User: How does this starting nanobody sit on its target, a tetratricopeptide repeat protein from Chryseobacterium?
Target: MNNITKRLENIKKLQAKRWENEEENWDEISELLINELDEILLIESENTVALINLGAIYSDLGENEKAMYCLKQALNLGSEDKNLYINLAIVMVGLGMHAEEYHEYLEIAEDKEEDPLTFKAYFDPQSH
Nanobody: QWQLVESGGGLVQAGGSLRLSCTASGFTFSNAVMGWYRQTAGNEREWVAFIIEEDFTDYADSVKGRFTISRDNAKNTVYLQMNSLKPEDTAVYYCAAASSDLRRFGHWGQGTPVTVSS

Backbone model:
């Protein structure tokens, strides 16, 4: 129990570092994050923090359908985390969905607080 | 090929203002989520603000009430108006985008440096 919270704290720190060091270890760190989140979900299959963060990682990888699956699971489990709704909107934009489909989530997000252990999906920061 | 180019940074006294710009090319700007990040020396890059569509905005707690994000889709440009600047706002500022047209990971660009002197 205490171990899972500590692991989620370490995951958030590692996620932030993933974007500090220009690509060099980006793929490797992304794989580590997915593996750690999957292990947490094997222990606590309904851990909404892990689902939200896994969804964010998949969104960062361009795996928008996998991201949507994770975020919808967190939604169905009753998470009220602001980052859940923000990440849903970001993923829906990435899927090419229209504003009518995600507008409600953005309105819900305005009234919510961020969970200290969840993170937002990142945007693509530069030209390719 | 697509690009995001930041500009508008500089040296400013505490309490002052700056307006940053980010001009986009090579993707459909109007359906993109645009955001700003910043990084101080030796620290992680932190999220500052984003704008979805024309008017859904959100901000980091440290900048709420002082910074305003906006966009001009006709110019493919997103702005960050920074008011009541503090020394802790000193950072290199970067813009970023999310869109269905953007399916790859890029590198952070040069950004635009902002220095706020006390």
């Amino acid at each position: 129990m205490n171990n899972i919270t500590k692991r989620l704290e370490n995951i958030k720190k590692l996620q932030a570092k993933r974007w500090e060091n220009e690509e060099e270890n980006w793929d490797e760190i992304s794989e580590l994050l997915i593996n750690e989140l999957d292990e947490i979900l094997l222990i606590e299959s309904e851990n909404t923090v892990a689902l939200i963060n896994l969804g964010a990682i998949y969104s960062d990888l361009g795996e928008n359908e996998k991201a949507m699956y994770c975020l919808k699971q967190a939604l169905n489990l009753g998470s009220e985390d602001k980052n859940l709704y923000i990440n849903l909107a970001i993923v829906m934009v990435g899927l090419g969905m229209h504003a009518e489909e995600y507008h409600e989530y953005l309105e819900i997000a305005e009234d919510k607080e961020e969970d200290p252990l969840t993170f937002k999906a990142y945007f693509d920061p530069q030209s390719h | 090929q697509w690009q995001l180019v930041e500009s508008g940074g500089g040296l400013v006294q505490a309490g002052g203002s700056l307006r940053l710009s980010c001009t986009a090319s090579g993707f459909t700007f109007s359906n993109a989520v645009m955001g700003w990040y910043r990084q101080t020396a030796g620290n992680e890059r932190e999220w500052v603000a984003f704008i979805i569509e024309e008017d859904f905005t959100d901000y980091a707690d440290s900048v709420k009430g002082r910074f305003t994000i906006s966009r001009d889709n006709a110019k493919n440009t997103v702005y960050l108006q920074m008011n009541s600047l503090k020394p802790e706002d000193t950072a290199v500022y970067y813009c970023a985008a999310a869109s269905s047209d953007l399916r790859r990971f890029g590198h952070w660009g040069q950004g635009t440096p902002v220095t706020v002197s006390s």

Expert: It lies across several helices and a loop. Binder Val33, Tyr37, Phe50, Ala96 and Ala98 surround target Phe123, while CDR2 residues Ile52 and Phe56 rest against target Leu106. The framework also reaches target Trp19. Numbering is sequential along each chain, not by an antibody scheme. All structures and shifts in binding are computed, with no measurement to confirm them.

User: Call the best design so far the parent. What do Val33Asp and Arg104Leu do to it?

Expert: This candidate is predicted to bind much more weakly. In the parent, Val33 in CDR1 touches target Val93 and Phe123, while Arg104 in CDR3 only grazes target Asp124. No reliable pose emerges. Putting a charge against hydrophobic side chains is plausibly costly, but the two effects cannot be separated.

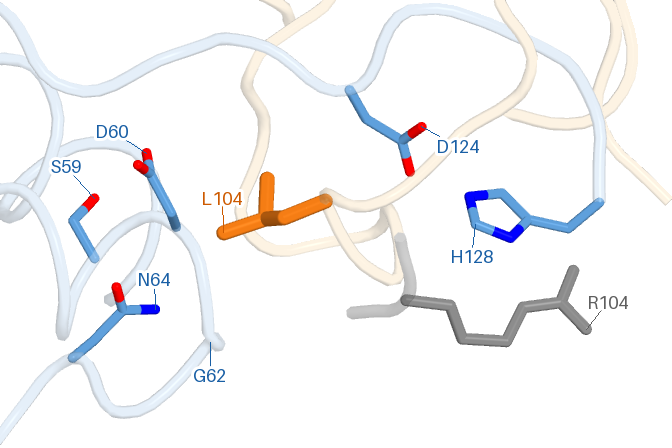
Arg104Leu overlaid on the parent's pose near target Asp60 and Asp124, with the old side chain gray, the new orange and target residues blue. Dashes in these pictures mark polar contacts in a single prediction; the text follows the consensus of the predictions, so the two can differ.

User: What about Phe56Thr?

Expert: Predicted affinity is lower. The parent's CDR2 ring lies against target Leu106 and Glu110. The candidate's placement is uncertain, but threonine is probably too small to cover that helical surface.

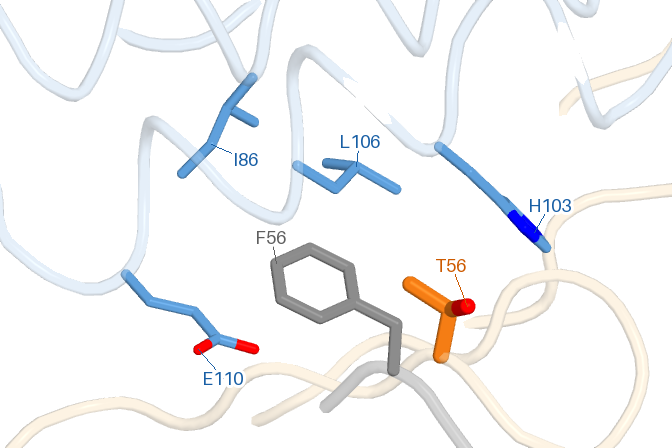
Phe56Thr beside target Ile86, Leu106 and Glu110.

User: And Asp58Trp with His107Val?

Expert: The pair brings a large predicted loss. It removes the salt bridge from CDR2 Asp58 to target Lys82 and the hydrogen bond from CDR3 His107 to target Glu23. Either could matter, and there is no dependable pose to show what the replacements do.

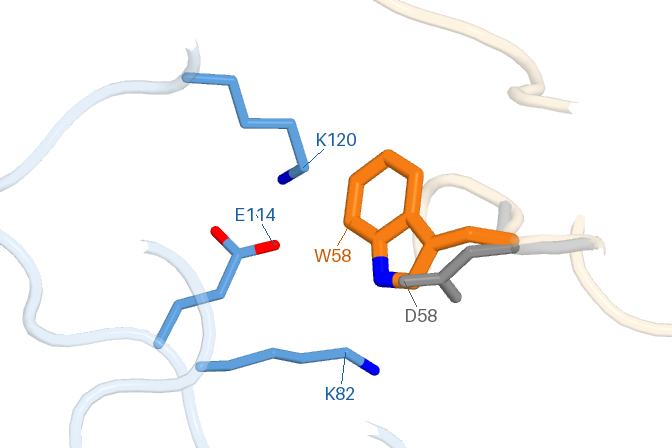
Asp58Trp overlaid on the parent's pose near target Lys82, Glu114 and Lys120.

User: How does Ala98Lys fare?

Expert: It is predicted to bind much more tightly and becomes the parent. Alanine at this CDR3 position touches only target Phe123. Lysine keeps that contact, adds target Ile90, and hydrogen-bonds to target Asn64 and to both the side chain and backbone of target Ser59. It seems to suit the site twice over: its carbon stem crosses a hydrophobic patch, and its amine reaches polar partners beyond.

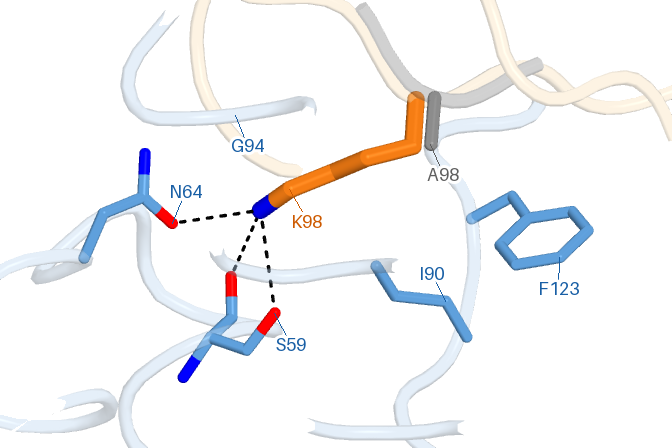
Ala98Lys among target Ser59, Asn64, Ile90 and Phe123.

User: What happens with Asn31Glu and Asp58Glu?

Expert: They are predicted to boost binding, and both are carried forward. In CDR1, Asn31 merely brushes target Val93, whereas Glu31 hydrogen-bonds to target His98. Binder Glu58 keeps the salt bridge to target Lys82, adds one to Lys120 and leans on Ile86, though it nears the like-charged target Glu114. Its extra reach may help, but either substitution could account for the gain.

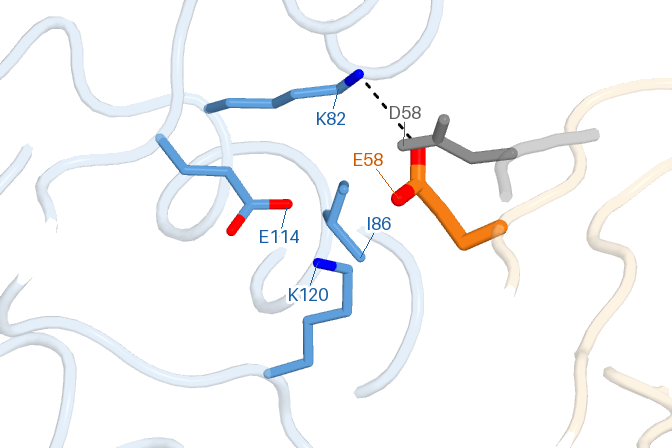
Asp58Glu with target Lys82, Ile86, Glu114 and Lys120.

User: What does Ala97Ser do?

Expert: It is predicted to diminish binding, so alanine stays. In this parent, CDR3 Ala97 has little contact with target Phe123. Ser97 makes a backbone hydrogen bond to target Asp124, but binder Phe50 loses target Ile90 as packing changes elsewhere. These mixed contacts do not clearly explain the result.

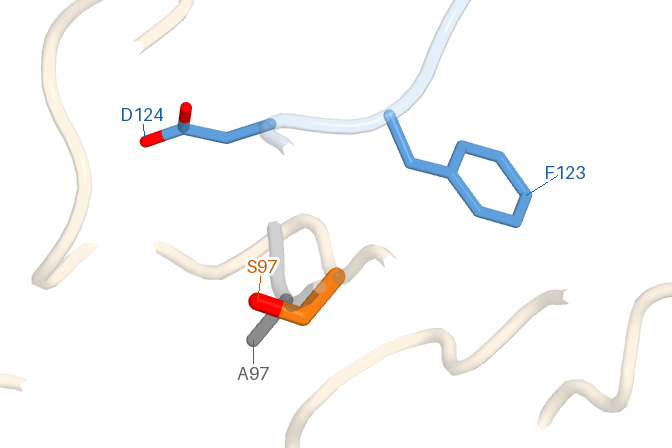
Ala97Ser next to target Phe123 and Asp124.

User: And Lys98Gly?

Expert: The candidate is predicted to bind more weakly. Glycine gives up the hydrogen bonds to target Ser59 and Asn64 and hardly reaches target Val93 and Phe123, which suggests that the site needs a side chain to fill it.

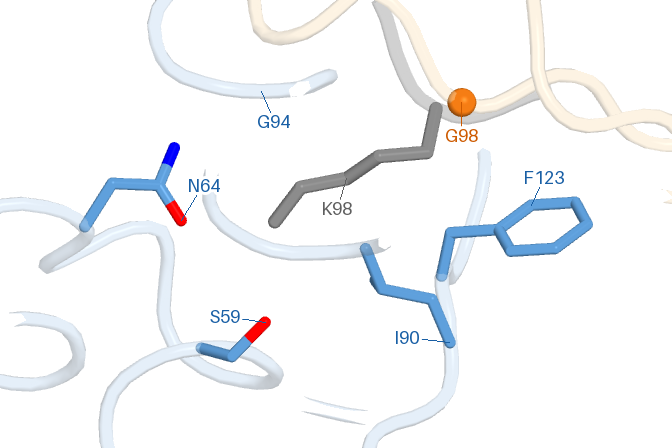
Lys98Gly with target Ser59, Asn64, Ile90 and Phe123.

User: What if Glu53Asp accompanies Lys98Gly?

Expert: Predicted affinity is far lower than the parent's. The lysine contacts vanish again. In CDR2, Glu53 hydrogen-bonds to target His103 and lies along target Ala99, Tyr102 and Leu106, while the shorter aspartate only skims that helix. Since Lys98Gly alone costs less, aspartate appears to add a penalty in this setting.

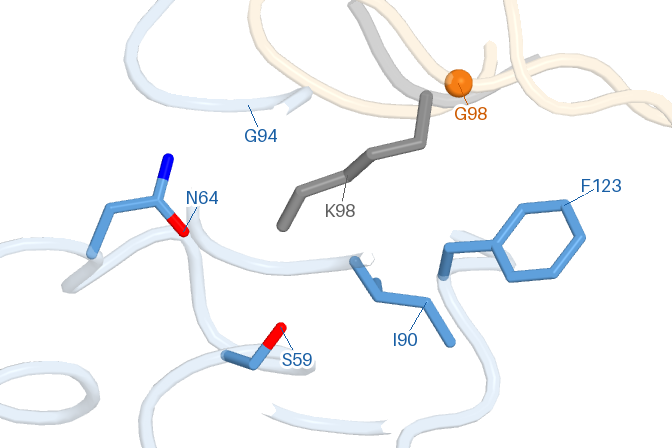
Lys98Gly in the paired candidate, near target Ser59, Asn64 and Phe123.

User: How about Lys98Pro?

Expert: That is a large predicted loss, with no trustworthy pose. Proline cannot replace lysine's hydrogen bonds, and its rigid ring may also distort CDR3, which could explain why it fares worse than glycine.

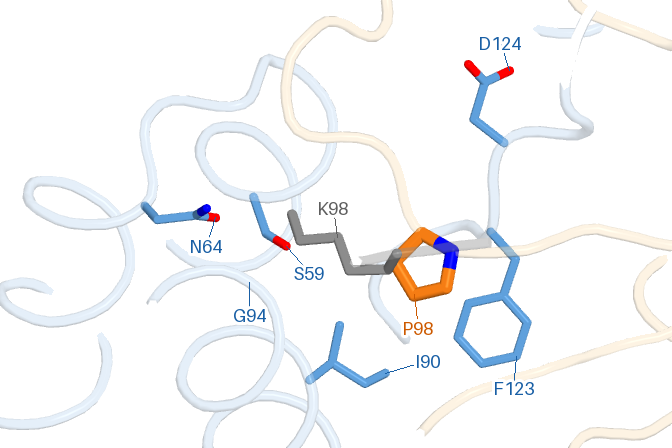
Lys98Pro near target Ser59, Asn64, Phe123 and Asp124.

User: What comes of Ala32Asp with Arg104Glu?

Expert: They are predicted to diminish binding. CDR1 position 32 only grazes target Val93 either way. In this parent, binder Arg104 forms a salt bridge with target Asp27 and a hydrogen bond to the backbone of target Leu61, whereas glutamate holds no lasting contact. Reversing the charge near an acidic surface is a plausible cause, though Asp32 may contribute.

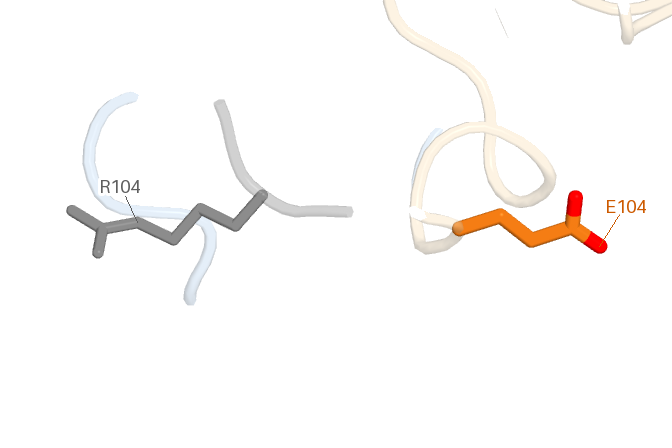
Arg104Glu with the parent overlaid on the new pose and no target residue close enough to draw.

User: And Val33Ile?

Expert: Predicted binding is essentially unchanged, and valine stays. Isoleucine keeps target Val93 and Phe123 and adds Ile90, but binder Arg45 and Arg104 lose salt bridges to target Glu22 and Asp27, respectively. The changes may offset each other.

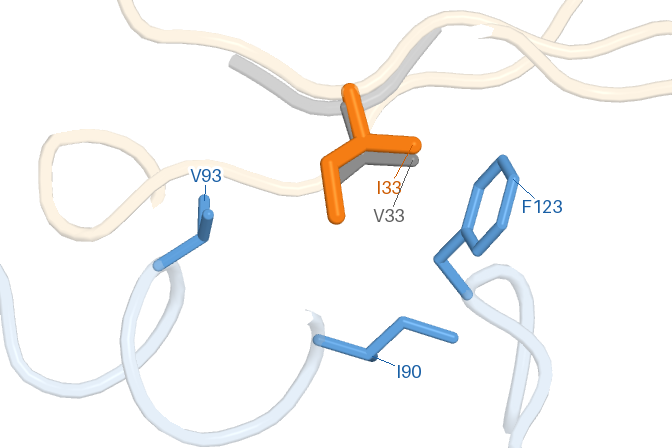
Val33Ile against target Ile90, Val93 and Phe123.

User: What about Glu58Arg with Phe105Gly?

Expert: This candidate is predicted to bind much more weakly. Binder position 58 leaves target Lys82 and Lys120 for salt bridges with target Glu107 and Glu110, and the pose shifts. In CDR3, glycine loses the ring's contact with target Gln126. Repulsion between arginine and the lysines may drive the shift, although neither substitution is isolated.

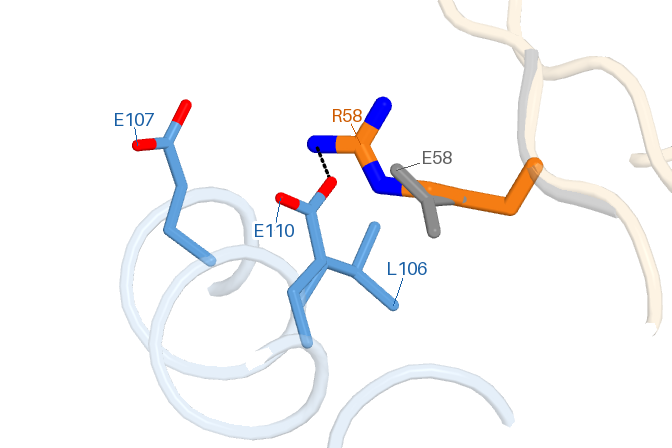
Glu58Arg near target Leu106, Glu107 and Glu110, with the parent overlaid on the new pose.

User: And Glu58Tyr by itself?

Expert: Predicted affinity is lower. Tyrosine settles against target Leu106, giving up both salt bridges to the target lysines. An aromatic contact seems a poor exchange for complementary charge here.

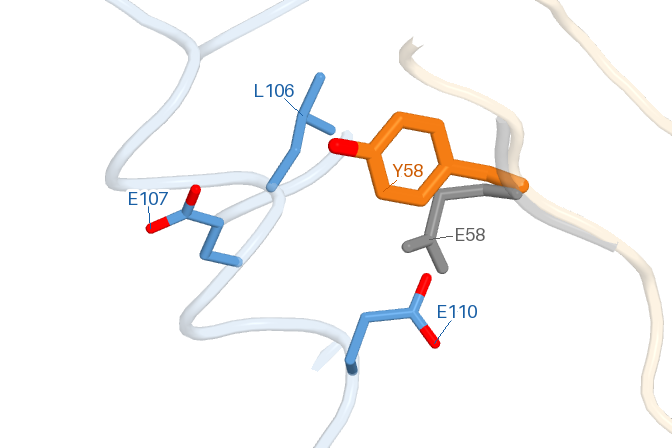
Glu58Tyr near target Leu106 and Glu110, with the parent overlaid on the new pose.

User: How do Glu31His and Ser100Gln fare?

Expert: The result is a predicted loss. Binder His31 lacks glutamate's hydrogen bond to target His98. In CDR3, Gln100 rests on target Leu95 and Gly96, which serine scarcely reaches. That packing may not repay the missing bond and losses elsewhere, including the salt bridge from binder Arg45 to target Glu22.

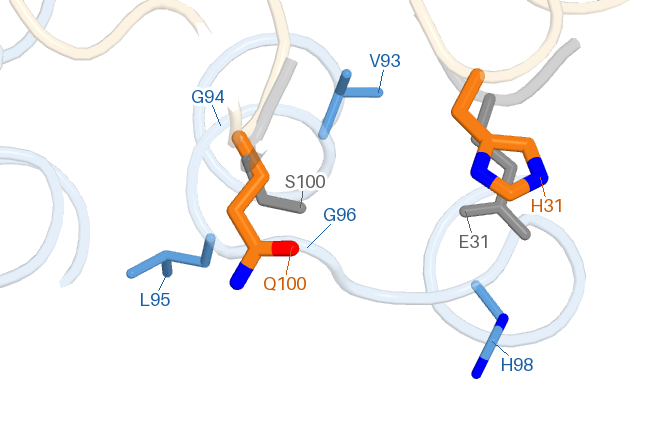
Ser100Gln and Glu31His by target Val93, Leu95, Gly96 and His98.

User: What do Arg104Lys and Phe105Gly do together?

Expert: They give a predicted gain, and this candidate becomes the parent. The contacts do not explain it. Binder Lys104 loses arginine's salt bridge to target Asp27 and only brushes target Leu61 and Gly62, while binder Gly105 gives up target Gln126. CDR3 might sit with less strain, but that is conjecture. Since Gly105 is acceptable here, Arg58 looks the likelier culprit in the earlier pair.

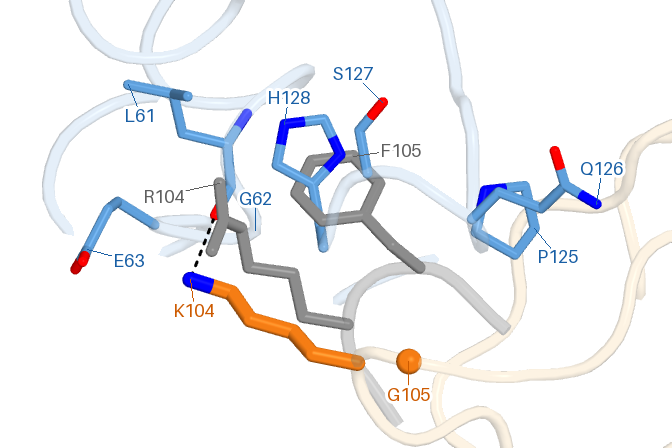
Arg104Lys and Phe105Gly near target Leu61, Gly62 and Gln126.

User: And Glu53Gly with Lys104Arg?

Expert: Predicted affinity is about level, so the parent stands. Binder Gly53 loses the hydrogen bond to target His103 and most nearby packing. Binder Arg104 gains salt bridges to target Asp27 and Asp124 and contacts target Trp26 and Leu61. The effects may cancel, or both may be small.

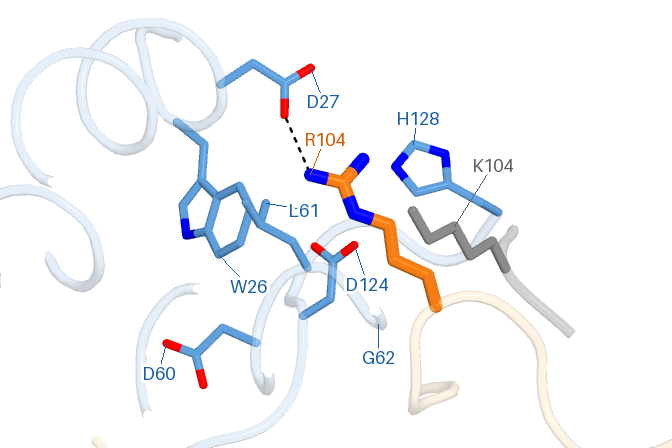
Lys104Arg among target Trp26, Asp27, Leu61 and Asp124.

User: What happens with Ile52Leu and Phe56Met?

Expert: The candidate is predicted to bind more weakly. In a shifted pose, binder Leu52 trades target Ile90 for Tyr102. Binder Met56 leaves target Ile86, Ala109 and Glu110 for Ala99, Tyr102 and His103. Both remain hydrophobic and still touch target Leu106, so shape probably matters too, though the blame cannot be divided.

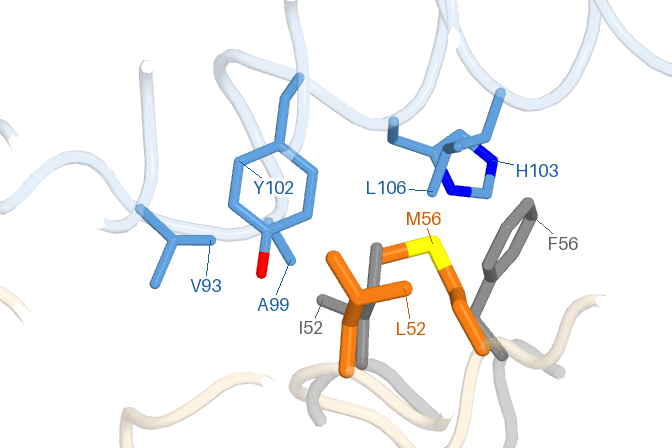
Phe56Met and Ile52Leu near target Tyr102, His103 and Leu106, with the parent overlaid on the new pose.

User: How about Met34Trp with Lys104Leu?

Expert: They are predicted to diminish binding sharply. CDR1 position 34 hardly meets target Phe123 before or after. Binder Leu104 contacts target Leu61 and Gly62 more fully than lysine, but also the acidic Asp60 and Asp124. Binder Phe50 and Ile52 lose target Ile90, and binder Glu31 loses its bond to target His98. Tryptophan may crowd the nanobody's core, or leucine may suit its acidic neighbors poorly.

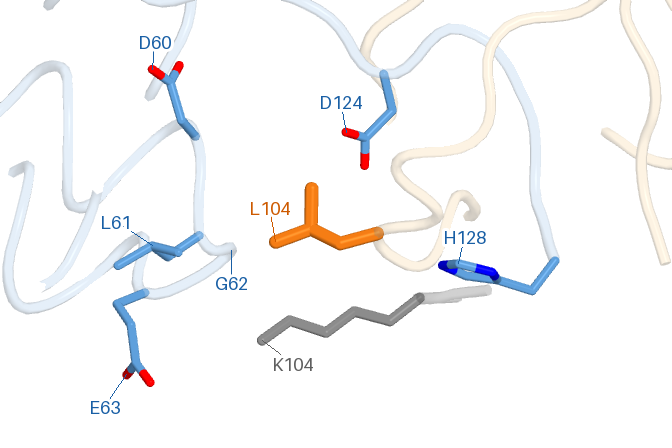
Lys104Leu beside target Asp60, Leu61, Gly62 and Asp124.

User: Which design comes out best, and what does this target want from a binder?

Expert: The best carries Asn31Glu, Asp58Glu, Ala98Lys, Arg104Lys and Phe105Gly, and is predicted to bind much more tightly than the start.
Sequence: QWQLVESGGGLVQAGGSLRLSCTASGFTFSEAVMGWYRQTAGNEREWVAFIIEEDFTEYADSVKGRFTISRDNAKNTVYLQMNSLKPEDTAVYYCAAKSSDLRKGGHWGQGTPVTVSS

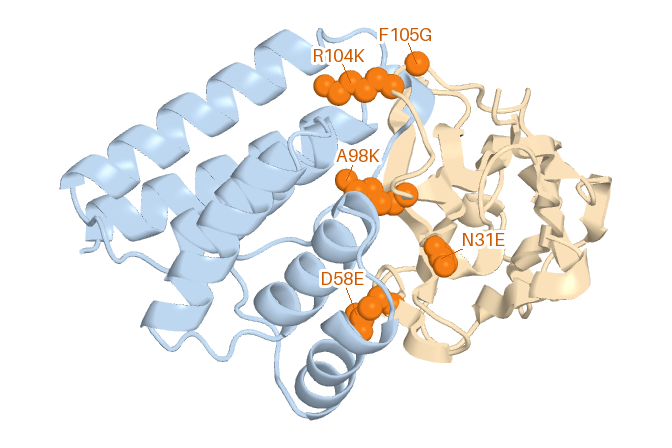
The final complex, with the target pale blue, the binder pale orange and side chains that differ from the start as orange spheres.

The predictions most clearly favor lysine at binder position 98, spanning target Ile90 and Phe123 to bond with Ser59 and Asn64. They favor an acid at binder 58, where glutamate pairs with target Lys82 and Lys120, and phenylalanine at binder 56 against target Leu106. Binder Phe50, Ile52 and valine or isoleucine at 33 cover the hydrophobic center. Binder Glu31, a positive charge at 104 and glycine at 105 have support only from paired substitutions.

On the binder, the predictions argue against alanine, glycine or proline at 98, serine at 97, threonine at 56 and tyrosine at 58. Less directly, they discourage arginine or tryptophan at 58, aspartate at 33 or 53, and extra bulk at 34. Added contacts alone do not ensure a predicted gain: the favored side chains match their site in reach, shape and charge.